A nanobody against bacterial precorrin-2 dehydrogenase

A surface rich in lysine and arginine poses a chemical problem: its charges are well solvated, and a binder that covers them must replace the water it displaces. This site on bacterial precorrin-2 dehydrogenase, formed mainly by helices, mixed such residues with glutamates, threonines and exposed phenylalanines. The binder was a nanobody of 124 residues.

Target sequence: MRYYPVFLDVMGKHCLVIGGGKVGTRKAKMLFRCGAIVTAVSPVFSETLTTFAEQHPLILKKKEYDRSDIEAAFIVVATTDDKALNLRIKNDAETLNILCNISDQPEESDFLVPSVVSRGDLSIAISTNGKSPALAKKLRQDLEKEFGSEYAEFLSLMGNLREKLLHESHDPDTHRTIFEDLIQKGLLDLIRKGNTAKVDSLLYEATGKAYRMSDLIFDSQSKS

Starting nanobody: QVQLQESGGGLVQAGGSLRLSCAASGRDIGSFDMGWFRQAPGKEREFVAAVERYGSWTYYADSVKGRFTISRDNAKNTVFLQMNSLKPEDTAVYYCAGTDDGYLVIPPSDADYWGKGTQVTVSS

Backbone model:
Amino acid sequence: MRYYPVFLDVMGKHCLVIGGGKVGTRKAKMLFRCGAIVTAVSPVFSETLTTFAEQHPLILKKKEYDRSDIEAAFIVVATTDDKALNLRIKNDAETLNILCNISDQPEESDFLVPSVVSRGDLSIAISTNGKSPALAKKLRQDLEKEFGSEYAEFLSLMGNLREKLLHESHDPDTHRTIFEDLIQKGLLDLIRKGNTAKVDSLLYEATGKAYRMSDLIFDSQSKS
Amino acid sequence: QVQLQESGGGLVQAGGSLRLSCAASGRDIGSFDMGWFRQAPGKEREFVAAVERYGSWTYYADSVKGRFTISRDNAKNTVFLQMNSLKPEDTAVYYCAGTDDGYLVIPPSDADYWGKGTQVTVSS
Repeated sequence: MRYYPVFLDVMGKHCLVIGGGKVGTRKAKMLFRCGAIVTAVSPVFSETLTTFAEQHPLILKKKEYDRSDIEAAFIVVATTDDKALNLRIKNDAETLNILCNISDQPEESDFLVPSVVSRGDLSIAISTNGKSPALAKKLRQDLEKEFGSEYAEFLSLMGNLREKLLHESHDPDTHRTIFEDLIQKGLLDLIRKGNTAKVDSLLYEATGKAYRMSDLIFDSQSKS
Repeated sequence: QVQLQESGGGLVQAGGSLRLSCAASGRDIGSFDMGWFRQAPGKEREFVAAVERYGSWTYYADSVKGRFTISRDNAKNTVFLQMNSLKPEDTAVYYCAGTDDGYLVIPPSDADYWGKGTQVTVSS
């Protein structure tokens, strides 16, 4: 196994994307979605990235790459179509001890950016280690069918239930048993079917308390 | 592999409103960035609005800002375009579009999937 699989926390960290085309746009958007402070550097930016940056605090620097652009970065993603430039970016990042990804060049990269299925707090990362992007895309699509929106609701419910149980008692073995019981007894399927009454009943069976699905899942309007 | 079907077009007086729907089948649009485009006779297809896959980020052409609202309902696998204060200039065939490659659907070349379109006609 060459690659150590991780989920990297980029919240509040300076992340640099070099290149303003289609690939650079995807990388910049996703880093920004993860909470990074994103700067994109390129002589030209796509209409899509320009429009995105008009509505979000993503920083665009319209210029040629210079080493000083990455000096404070946590990570750098090189996405240009100029192989020599991308290798220069990699060499600069290496001398500064900054992790660098060169898009579509896994042998020259410090890390890979996988295909991801996201359902709220559920993330499934898929990597073929650069061997078959087509298979990775196919697997992503298959997993999207398998893992629906009920997983987002499930994780929100479980997270909120965990917080309530911790406020009432500090017994981690009992709490673990409750959560395992809910999964084994089909809480996911009940949420998928929209059977709120059976969800509430299952919550009572597992916890001994009258928790309600409606109280454990907040709509996005109430949380804003 | 995803099929997009628009509805809700028609004839409306200037100043009026319409709501377009785009029903998706075959795949869950929760994994898609979705958008609306329009094409008037003799013109190129132009961007109207987009909504990104993870939530509430929305984007609008300057010509429709403040009048049109894009939204999505992933449980219904549907994208909507609420069009208010319609003008004769809004007359066009409206297309629903999407991509699952993690890219916003702003230039038409960024869309992988297209609906058949629905006619909107705004009379003066």

Residues are numbered sequentially along each chain, not by an antibody scheme. All structures and binding effects described here, however reasonable they look, were computed and not measured. Each step altered the reference, meaning the best design up to that point, and was compared with it.

The first step, E52D, shortened a CDR2 glutamate that formed a salt bridge with the target's R33. By the model, the variant was far less likely to bind, and it had no reliable placement on the target. Aspartate keeps the charge but is one methylene shorter, so the bridge may have depended on reach.

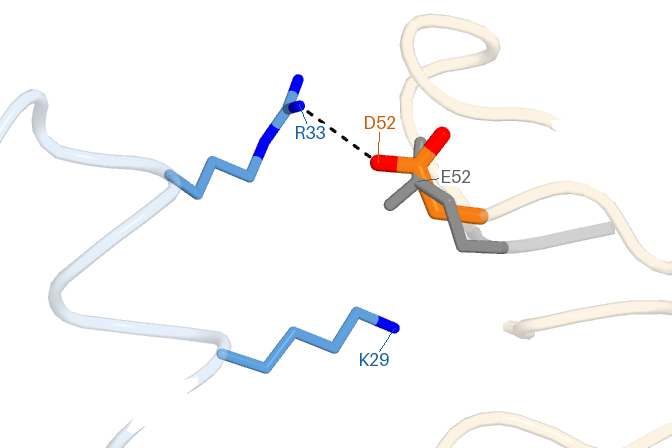
E52D beside target K29 and R33, with the old side chain in gray, the new one in orange and target residues in blue. These views use one predicted model apiece and draw its polar contacts as dashes; a bond that most other predictions lack is treated as absent in the text.

D110G removed a CDR3 carboxylate that paired with the target's K22 and hydrogen-bonded to its T48. Predicted binding became much less likely, and no dependable complex emerged. Glycine could make neither side-chain interaction and may also have loosened the loop.

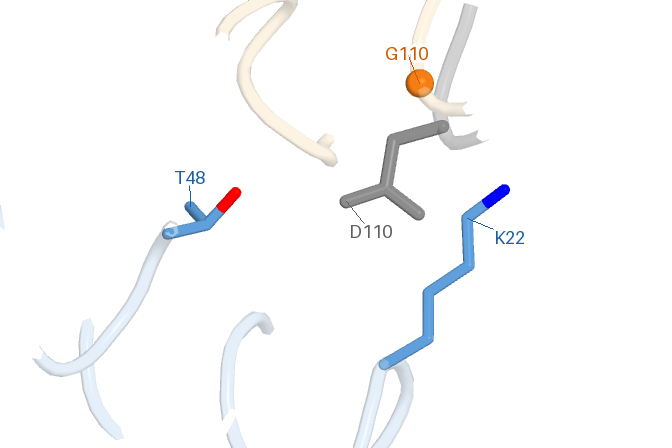
D110G with target K22 and T48.

G102D and L104H were made together in CDR3, where the backbone of G102 hydrogen-bonded to the target's K29 and L104 rested against its T48. The model judged the pair far less likely to bind and could not position it with confidence. A polar histidine may have suited the leucine's place poorly, but this step could not separate the two changes.

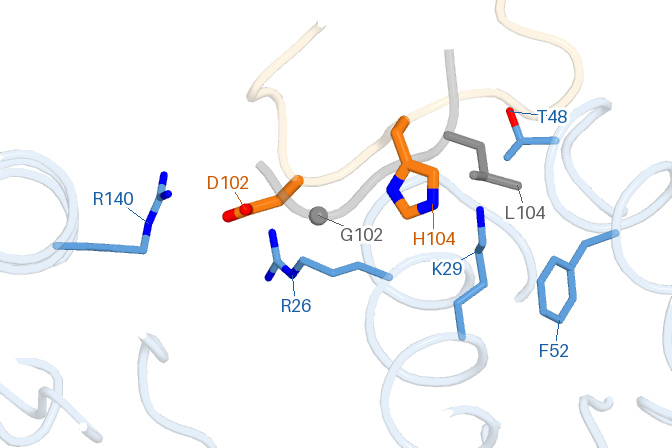
G102D and L104H among target R26, K29, T48 and F52.

G102Q put a long, neutral side chain on the same glycine, whose backbone bonded to target K29. This design was less likely to bind, by the model. The glutamine lay against target R26 in place of that bond, the neighboring binder Y103 lost its contacts with target S46 and T48, and binder R27 no longer lay near target R140. The added bulk seemed to shift the loop without offering a charge pair in return.

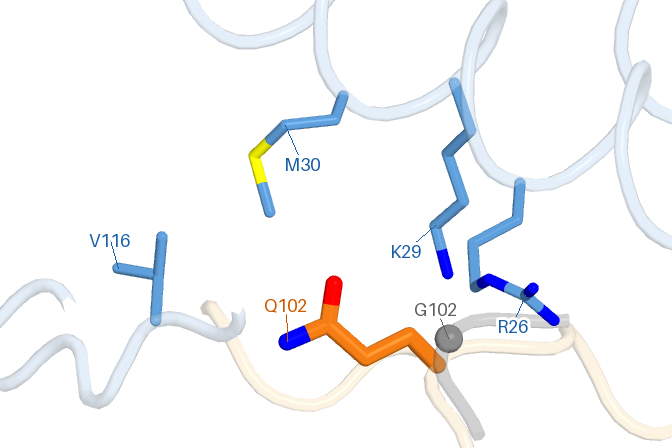
G102Q near target R26, K29 and M30.

D100K reversed the charge of a CDR3 aspartate that bridged to the target's R140 while lying close to the like-charged E144. The computed likelihood of binding fell sharply, leaving no trustworthy pose. Repulsion from target R140 and K137 probably outweighed any attraction to E144.

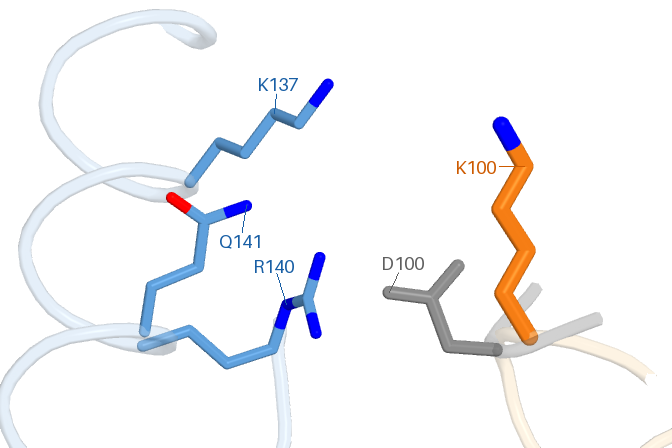
D100K with target K137, R140 and Q141.

S109Y enlarged a CDR3 serine that only grazed the target's K22. The model made this variant much less likely to bind and gave it no settled orientation. So faint a contact did not explain the result, though the ring may have crowded the interface or disturbed the loop.

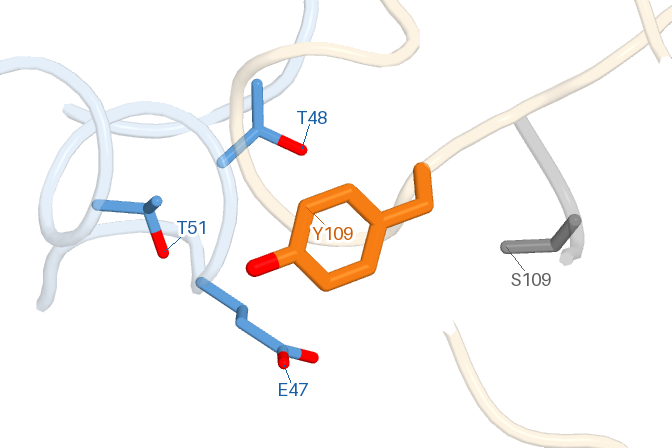
S109Y laid onto the earlier design's pose, near target E47, T48 and T51.

The next step combined D101H and G102S, at adjacent CDR3 residues whose backbones hydrogen-bonded to the target's R26 and K29, respectively. Binding was predicted to be far less likely, and the complex could not be modelled reliably. Losing an acid amid basic residues was a plausible cause, as was a change in backbone shape, but neither substitution was tested alone.

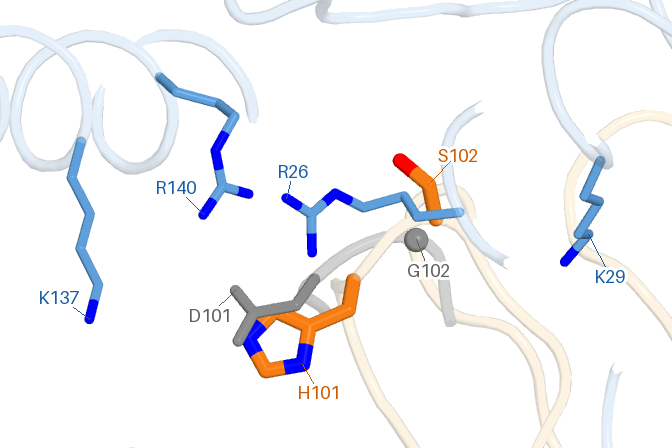
D101H and G102S with target R26, K29, K137 and R140.

D110E lengthened the aspartate that engaged target K22 and T48. By the model, the nanobody became less likely to bind. The glutamate merely brushed K22 and made neither original bond. Taken with the glycine variant, this suggested that the position needed a carboxylate held at the right distance.

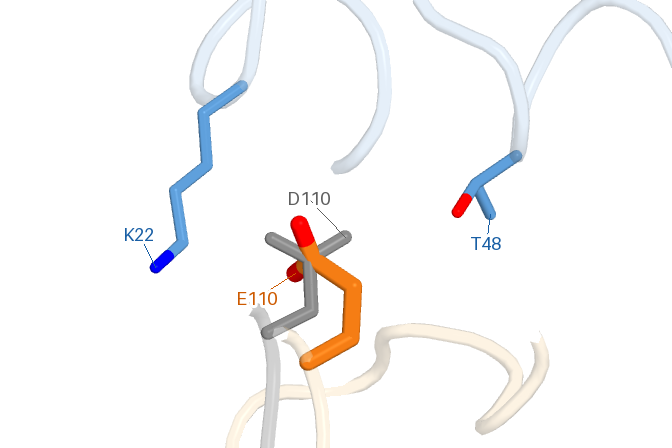
D110E beside target K22 and T48.

R27L and D28E altered CDR1. The arginine had bridged to the target's E144 and leaned on Q141, despite the nearby positive charge of R140, while the aspartate made only glancing contact with target R119, G148 and S149. The double variant was far less likely to bind in the model, which found no convincing placement. Loss of the arginine's salt bridge was the more obvious explanation, although D28E may have contributed.

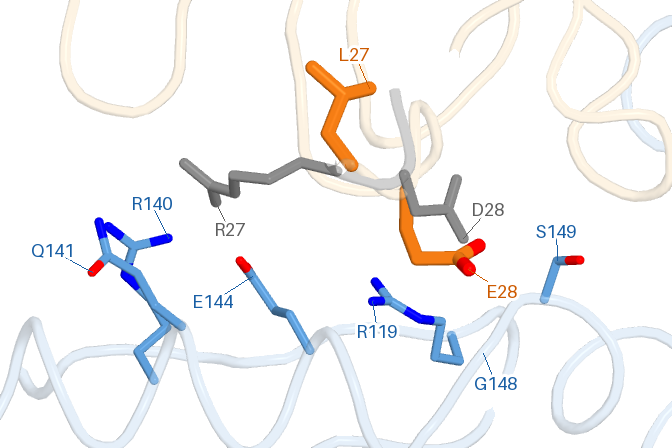
R27L and D28E near target R119, R140, Q141 and E144.

E52Y exchanged the glutamate paired with target R33 for an aromatic residue. The predicted chance of binding dropped steeply, again without a credible pose. Tyrosine can stack against arginine, but this result and E52D together implied a need for both negative charge and length. All the changes so far were discarded, and the starting design remained the reference.

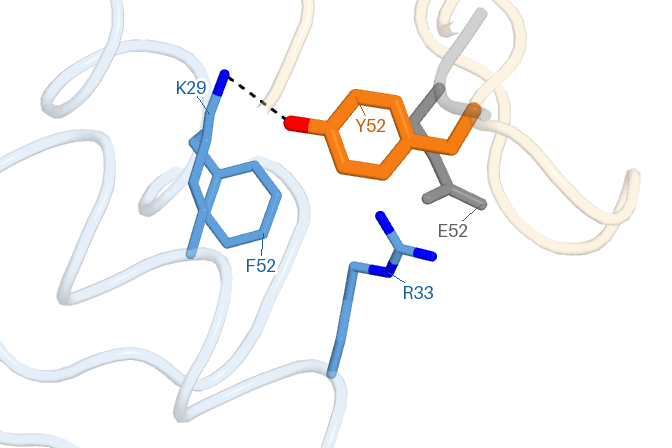
E52Y with target K29, R33 and F52.

P107Q replaced a CDR3 proline that lay at the edge of contact with the target's E47 and T48. The variant was more likely to bind, by the model, and became the reference. The glutamine settled against E47. A longer polar side chain probably suited this polar patch, and removing the proline ring may have let the loop adjust.

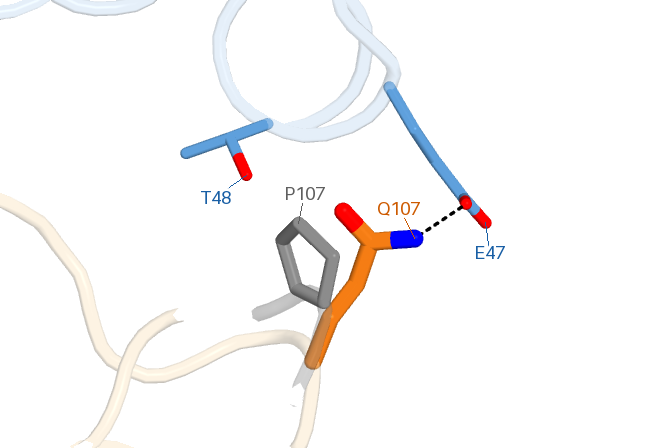
P107Q beside target E47 and T48.

With Q107 in place, G30M and S31D were introduced into CDR1. The glycine had scarcely reached the target's R119, whereas the serine hydrogen-bonded to R119 and E144 and also packed against E144. The model rated this design more likely to bind, and both changes were carried forward. The binder's new M30 lay against target R119 and S149, and its D31 formed a salt bridge with R119 while staying against the like-charged E144. In CDR3, D100 gained a hydrogen bond to target Q141, and I106 and Q107 gained contacts with target T48. Added packing and a charge pair apparently outweighed the repulsion, though the credit could not be divided.

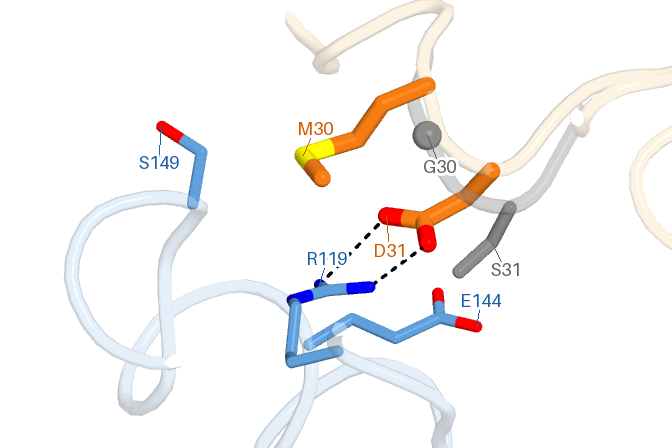
G30M and S31D with target R119, E144 and S149.

G102D was then made alone on this reference, in which the glycine only lightly contacted target R26 and K29. Binding became more likely, by the model, and the change was kept. The aspartate formed a salt bridge with K29, and binder D100 no longer sat close to target E144. A short acid could plausibly pair with the lysine where neutral glutamine had not. The earlier loss with G102D and L104H might therefore have come from the histidine, but the surrounding design had also changed since then.

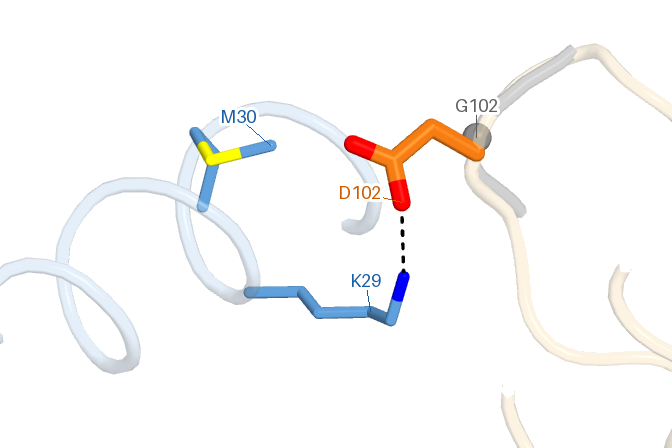
G102D near target K29 and M30.

M30I and Y54M changed the binder's CDR1 methionine, which contacted target R119 and S149, and a CDR2 tyrosine that lay against target R33. The model found the result about as likely to bind as the reference, which was retained. Isoleucine touched S149 but lost R119, and the methionine at 54 still packed against R33. Binder D33 gained a salt bridge to target K29, and binder E52 and W57 also packed against that lysine. Either both positions tolerated these replacements or the gains and losses cancelled.

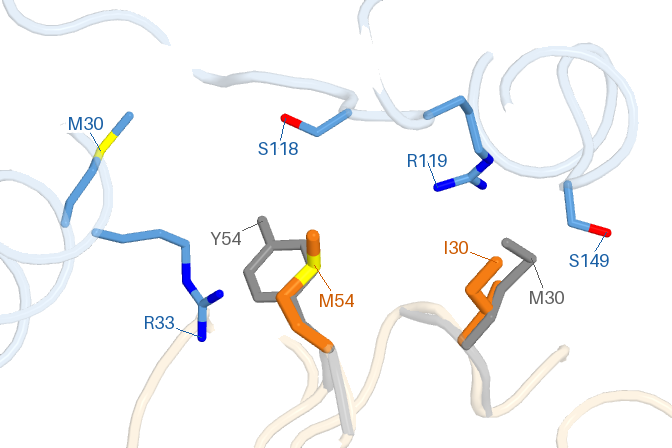
M30I and Y54M with target R33, S118, R119 and S149.

The best design overall carried G30M, S31D, G102D and P107Q. By the model it was far more likely to bind than the starting nanobody, although its interface was predicted with only moderate confidence.

Final nanobody: QVQLQESGGGLVQAGGSLRLSCAASGRDIMDFDMGWFRQAPGKEREFVAAVERYGSWTYYADSVKGRFTISRDNAKNTVFLQMNSLKPEDTAVYYCAGTDDDYLVIQPSDADYWGKGTQVTVSS

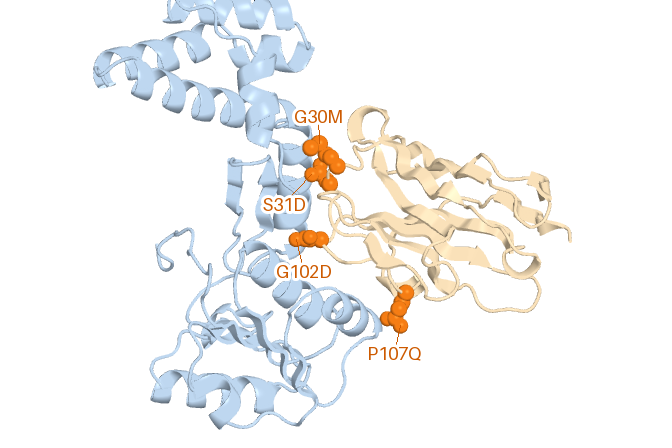
The whole final complex, with the target in pale blue, the binder in pale orange and the side chains that differ from the start as orange spheres.

The predictions favored a binder that met this target's basic residues with well-placed acids: glutamate at 52 for R33, and aspartates at 31 for R119, at 102 for K29, and at 101 for K137 and R140. Binder D100 and D110 were also worth keeping, and in the final model they hydrogen-bonded to target Q141 and T48, respectively. Binder R27 supplied the opposite pairing, with target E144.

Around these charges, the favored design used aromatic and aliphatic packing. Binder W57 and Y59 covered the target's F52 and H56, Y103 lay along its K22, T25 and R26, and L104 and I106 met its T48, although none of these was changed in isolation. Glutamine suited position 107, and positions 30 and 54 appeared to accept more than one largely nonpolar side chain. The predictions argued against altering the length or removing the charge of the acids at 52 and 110, placing a positive charge at 100, and adding a long neutral side chain at 102 or a bulky ring at 109.